Client: Which surface does this nanobody cover? The target is an acyl carrier protein from an unclassified Streptomyces.

Target: MMDDLRTNTPEQGVDQAYAREVVLRVVAAYAPDGSGGITPATVLEEELGYNSLRLVELSFAIEELFGLGSPGTTHLPPIETVAQLQDFVAATVAAGTSEPPTPEAVEDALARV

Starting nanobody: EVQLVESGGGLVQAGGSLRLSCAASGSISESKAEGWYRQAPGKQRVVVASIIDGDKILYSNSVKGRFTISRDNAKNTVYLQMNSLKPEDTAVYYCWLVTESQRLYWGQGTQVTVSS

The two are predicted to dock like this:
């Protein structure tokens, strides 16, 4: 009984922490105005120079890396800050509706930016 | 809330033309950007055309000079005129829209198949 949360929680916690790291790296890579000092509180449009096109491209990259939503069915929530995207992605990992990408997939995606 | 419905796809020979339409339901007066992306089987989604802030138009290099995006505000519709089509343009085409609140919408897609 003690046990469902314990056996799943540490493994989910590692995956969630990794997912948040991946999101941060991808947001930094897509940032038009550079990414020095990026934190979860960073506002994508005002602080990193994202425009609407770049936000769409970021959304596609994140969805493809994590196996999220088919086009035309699932929408990412409104995204203003890095934390909002991190929280959403980590929640999908915790719920089992997405999976963290392999490190190789992340490096390949970052190289294409 | 916004719903987007694409139409105008189909089978066309290489060198031919198609015009895609994306009808938006409800009010899109708060649109910050709209555009089209496509996805071919086994490939990544690629934004091919966009209108930003109502007047800045951007195209991917693969379609520049062949595709033209436009908007008819009275009909609440975005168009993609596709000329000089090539087999590599074969994909499902989706329109997308971003609101002032950064809410992203896209439709169900329309298939474009270009035969050689």
């Amino acid at each position: 009984m003690m046990d469902d949360l314990r056996t799943n929680t540490p493994e989910q916690g590692v995956d969630q922490a990794y997912a948040r790291e991946v999101v941060l790296r991808v947001v930094a890579a897509y940032a038009p105005d550079g990414s020095g000092g990026i934190t979860p509180a960073t506002v994508l449009e005002e602080e990193l120079g994202y425009n609407s096109l770049r936000l769409v491209e970021l959304s596609f990259a994140i969805e493809e890396l994590f196996g999220l939503g088919s086009p035309g069915t699932t929408h990412l929530p409104p995204i203003e800050t890095v934390a909002q995207l991190q929280d959403f992605v980590a929640a999908t990992v915790a719920a089992g509706t997405s999976e963290p990408p392999t490190p190789e997939a992340v490096e390949d995606a970052l190289a294409r930016v | 809330e916004v719903q987007l419905v694409e139409s105008g796809g189909g089978l066309v020979q290489a060198g031919g033309s198609l015009r895609l339409s994306c009808a938006a339901s409800g009010s899109i007066s708060e649109s910050k950007a709209e555009g089209w992306y496509r996805q071919a089987p086994g490939k990544q989604r690629v934004v091919v055309a966009s209108i930003i802030d109502g007047d800045k138009i951007l195209y991917s290099n693969s379609v520049k000079g062949r595709f033209t995006i436009s908007r008819d505000n009275a009909k609440n519709t975005v168009y993609l005129q596709m000329n000089s089509l090539k087999p590599e343009d074969t994909a499902v085409y989706y329109c997308w829209l971003v609101t002032e609140s950064q809410r992203l919408y896209w439709g169900q897609g329309t298939q474009v198949t270009v035969s050689s």

Consultant: It covers a helical face bearing the target's Leu53, Val56 and Phe60, with acidic Glu45 and Glu63 and a proline-rich loop alongside. Both chains are numbered sequentially, without antibody conventions. All structures and binding effects here are computed, and none is an experimental observation.

Client: What does Q102V do in the binder's CDR3?

Consultant: Gln102 hydrogen-bonds to the target's Glu45. With valine, predicted binding is weaker. No reliable pose emerges, perhaps because the short side chain cannot supply that bond or compensate for it.

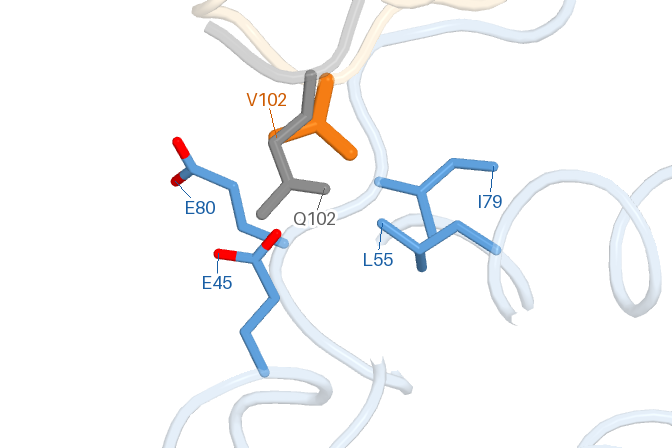
Q102V near the target's Glu45, Leu55, Ile79 and Glu80, with the old side chain gray, the new one orange and target residues blue. Here and below, any dashes link polar atoms that lie close in one sampled model; a bond that most other predictions lack is treated as absent in the text.

Client: And Y105W, in the same loop?

Consultant: Tyr105 only grazes the target's His75. The replacement is predicted to be harmless, ranking about level, and the starting design remains the incumbent, our best so far. Tryptophan makes no consistent contact, suggesting this side chain contributes little.

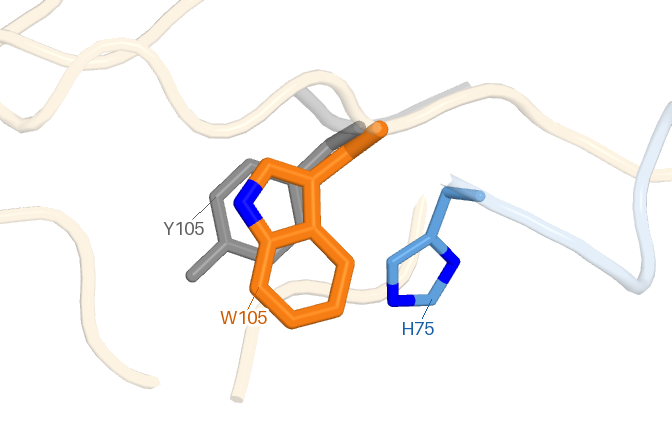
Y105W beside the target's His75.

Client: What about S101D?

Consultant: Ser101, also in CDR3, brushes the target's Pro78. This variant ranks far lower and has no dependable pose. Such a faint contact does not explain the drop, though added negative charge may suit this acidic target poorly.

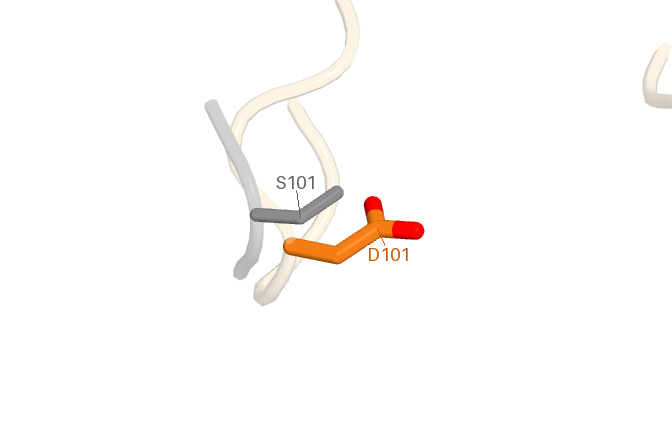
S101D overlaid on the earlier pose, with no target residue close enough to draw.

Client: How does S50N fare in CDR2?

Consultant: Ser50 lightly touches the target's Leu53. Asparagine is computed to be strongly unfavorable. Its placement is uncertain, but a larger polar group may be hard to accommodate beside that leucine.

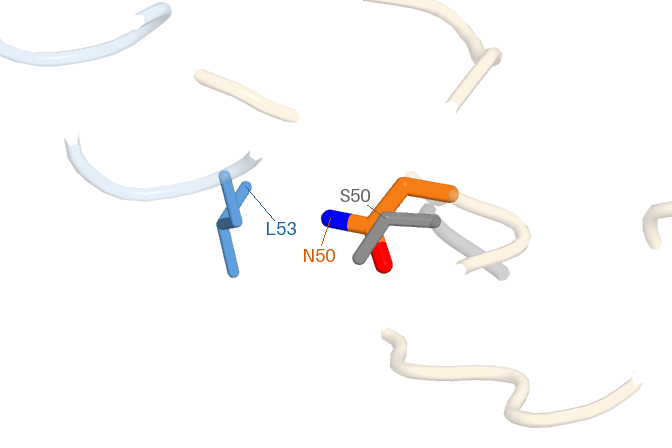
S50N next to the target's Leu53.

Client: What happens with L104K?

Consultant: Leu104 in CDR3 rests against the target's Val56. The modelled interaction gets much weaker, and the pose is unresolved. Putting a charge against a hydrophobic patch is the likely cost.

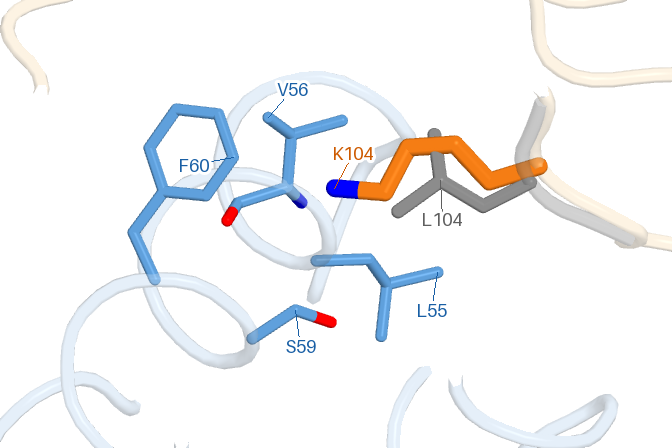
L104K overlaid on the earlier pose, near the target's Leu55, Val56, Ser59 and Phe60.

Client: And Q102A?

Consultant: This replaces the glutamine bonded to the target's Glu45, and it ranks lower. As with valine, the pose is unreliable, and a small side chain presumably offers nothing in exchange for the bond.

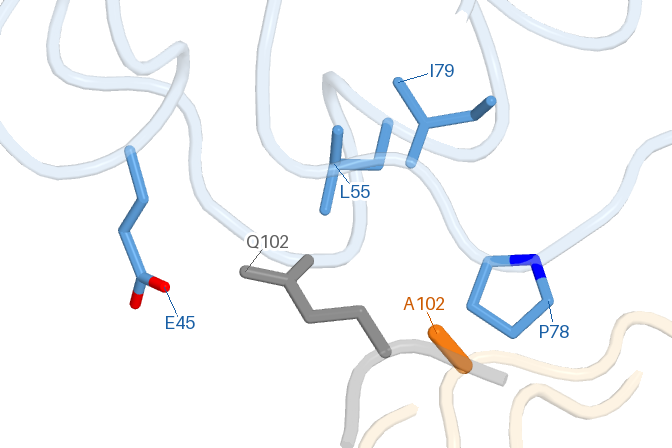
Q102A near the target's Glu45, Leu55, Pro78 and Ile79.

Client: What about A33Y in CDR1?

Consultant: Ala33 just reaches the target's Ser52. Tyrosine is predicted to be very harmful. The model cannot place the variant with confidence; there may be too little room for a ring.

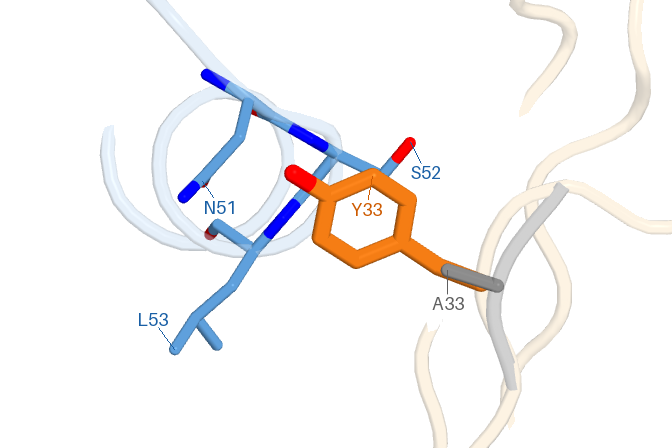
A33Y overlaid on the earlier pose, beside the target's Asn51, Ser52 and Leu53.

Client: How about I52V?

Consultant: Ile52 in CDR2 lies against the target's Leu53. Predicted binding is much weaker, with no trustworthy pose. Valine is only one carbon smaller, so this contact may depend on isoleucine's full reach.

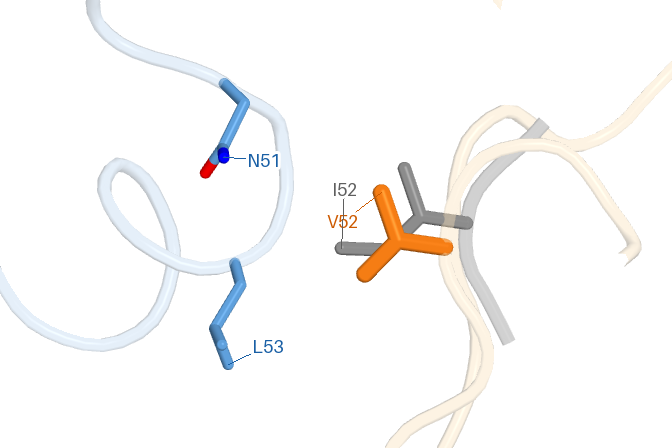
I52V near the target's Asn51 and Leu53.

Client: What does L104I do?

Consultant: It swaps the leucine on the target's Val56 for its isomer. The replacement is computed to be favorable, and this variant becomes the incumbent. Ile104 keeps the Val56 contact, and its backbone hydrogen-bonds to the target's His75. Branching nearer the backbone may seat the loop better while preserving hydrophobic packing.

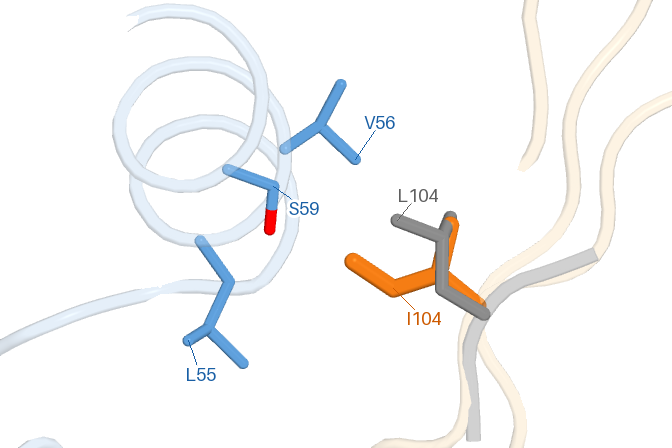
L104I facing the target's Leu55, Val56 and Ser59.

Client: And Q102W on that background?

Consultant: In the incumbent, Gln102 bonds to the target's Glu45 and leans on Leu55. The modelled interaction gets stronger, so tryptophan is carried forward with Ile104. Trp102 contacts the target's Glu45, Tyr50, Asn51, Leu55 and Glu80, and forms a backbone-to-backbone hydrogen bond with Ile79. Its broad ring probably fills space that glutamine leaves open.

Elsewhere, the binder's Tyr37 and Arg45 gain contact with the target's Pro71. The binder's Gln44 loses its packing on the target's Glu64, and Ile104 loses its bond to His75, which therefore seems dispensable.

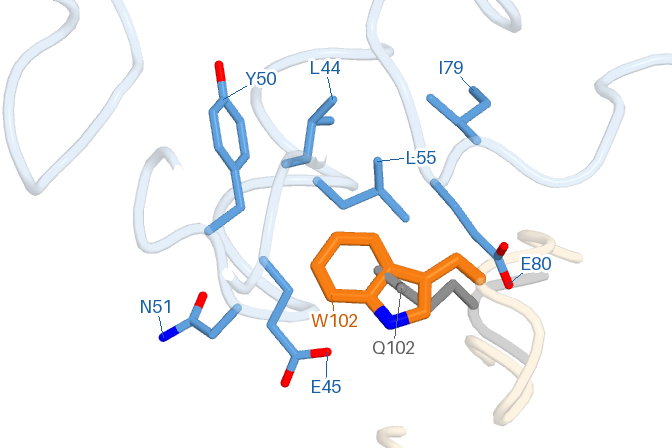
Q102W among the target's Leu44, Glu45, Tyr50, Asn51, Leu55, Ile79 and Glu80.

Client: What about I104F?

Consultant: Ile104 now sits against the target's Leu55 and Val56. Phenylalanine ranks far lower and yields no convincing pose. Taken with the lysine result, this suggests the site needs a compact shape as well as hydrophobicity.

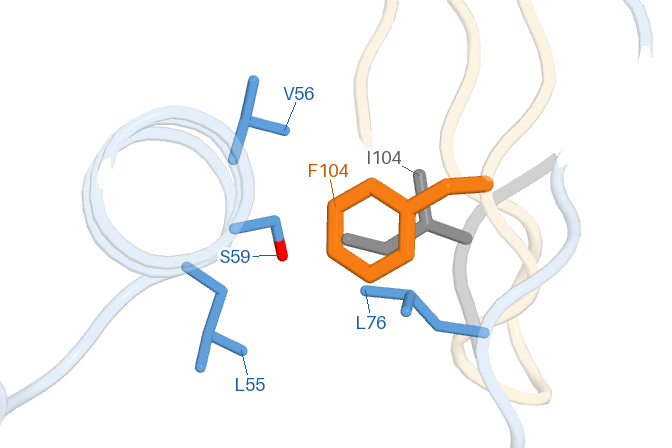
I104F near the target's Leu55, Val56, Ser59 and Leu76.

Client: How does K32R fare?

Consultant: Lys32 in CDR1 forms a salt bridge with the target's Glu45. Arginine is predicted to be helpful and joins Trp102 and Ile104 in the incumbent. It makes the same bridge, so the contacts alone do not explain the gain. Its flat guanidinium group may meet the carboxylate with better geometry.

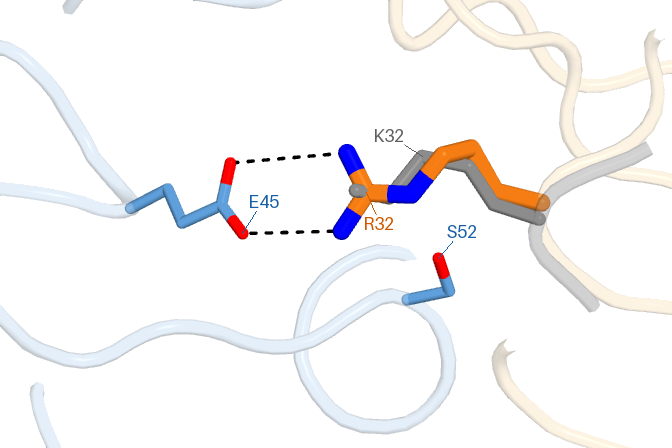
K32R beside the target's Glu45 and Ser52.

Client: And W102G?

Consultant: Trp102 spans the target's Glu45, Tyr50, Asn51, Leu55 and Glu80, with its backbone bonded to Ile79. With glycine, predicted binding is far weaker. Gly102 merely skims the target's Pro78. The binder's Arg103 also loses a bond to the target's Leu76 backbone, and Ile104 leaves Leu55. New bonds from the binder's Arg32 and Gln44 to the target's Ser52 and Arg112, respectively, do not compensate. The ring probably anchors the surrounding loop.

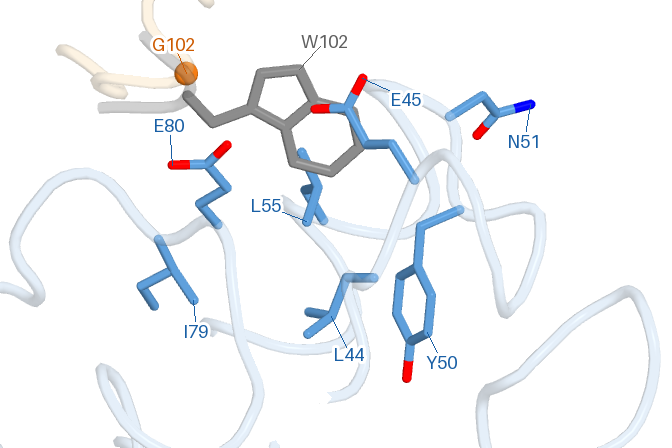
W102G amid the target's Leu44, Glu45, Tyr50, Asn51, Leu55, Ile79 and Glu80.

Client: What about W102K?

Consultant: Here the tryptophan lying against the target's Glu45, Glu80 and their neighbors becomes a positive residue. That is computed to be highly unfavorable. Lys102 forms salt bridges with both glutamates, but the ring's other contacts vanish, as do those from the binder's Arg103 to Leu76 and Ile104 to Leu55. Broad packing apparently matters more here than charge pairing.

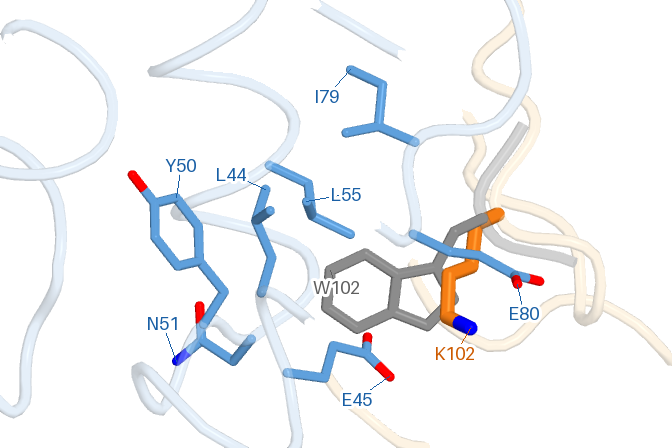
W102K with the target's Leu44, Glu45, Tyr50, Asn51, Leu55, Ile79 and Glu80.

Client: What happens with A33E?

Consultant: Ala33 has only marginal contact with the target's Ser52. The modelled interaction gets much weaker. Glu33 presses on Ser52 and Leu53 and bonds to the Leu53 backbone. However, the binder's Trp102 loses its Tyr50 contact and Ile79 bond, and Arg103 loses its Leu76 bond. As with tyrosine, extra bulk may be the trouble, here seemingly displacing CDR3.

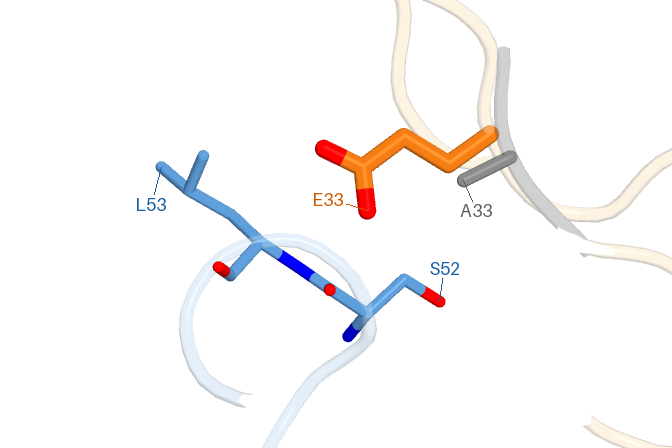
A33E against the target's Ser52 and Leu53.

Client: And W102A?

Consultant: This trims the ring covering the target's Glu45, Tyr50, Asn51, Leu55 and Glu80 to a methyl group. The variant ranks lower, though less sharply than glycine or lysine. Ala102 only brushes the target's Glu45, Leu55 and Pro78, and the Arg32 and Gln44 bonds seen with glycine reappear. Lost packing is again the likely cause. The binder's Arg103 and Ile104 keep their contacts, which may soften the drop.

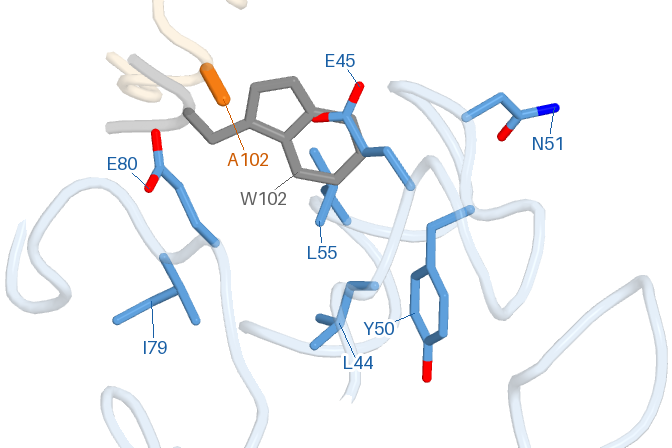
W102A near the target's Leu44, Glu45, Tyr50, Asn51, Leu55, Ile79 and Glu80.

Client: Which design is best overall?

Consultant: The one carrying K32R, Q102W and L104I. Its predicted binding is far stronger than the starting design's, and its interface is modelled with confidence.

Final nanobody: EVQLVESGGGLVQAGGSLRLSCAASGSISESRAEGWYRQAPGKQRVVVASIIDGDKILYSNSVKGRFTISRDNAKNTVYLQMNSLKPEDTAVYYCWLVTESWRIYWGQGTQVTVSS

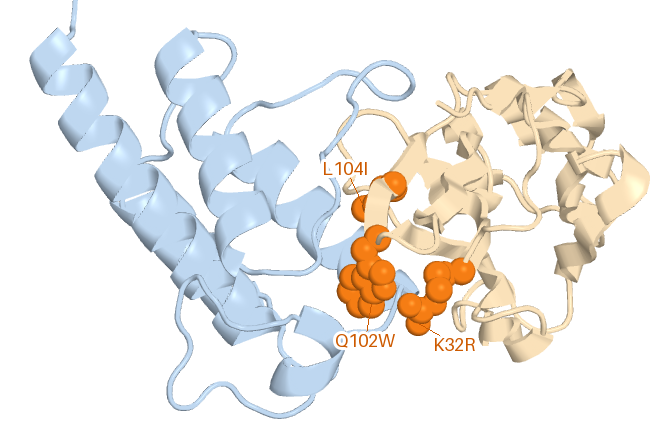
The final complex, with the target pale blue, the binder pale orange and the changed side chains as orange spheres.

Client: So what does this target want from a binder?

Consultant: The predictions favor hydrophobic cover over the target's Leu53, Leu55, Val56 and Phe60. The binder's Ile52 and a compact, branched Ile104 supply it, along with Tyr37, Val47, Trp96 and Trp106, whose roles are inferred from contacts alone. They also favor a large aromatic at binder position 102 and positive partners for the target's glutamates: Arg32 for Glu45, and the untested framework Arg45 for Glu63.

On the binder, they argue for keeping Ala33 and Ser50 small, and against shortening Ile52, putting aspartate at 101, placing lysine or phenylalanine at 104, or trading Trp102 for a small residue or lysine.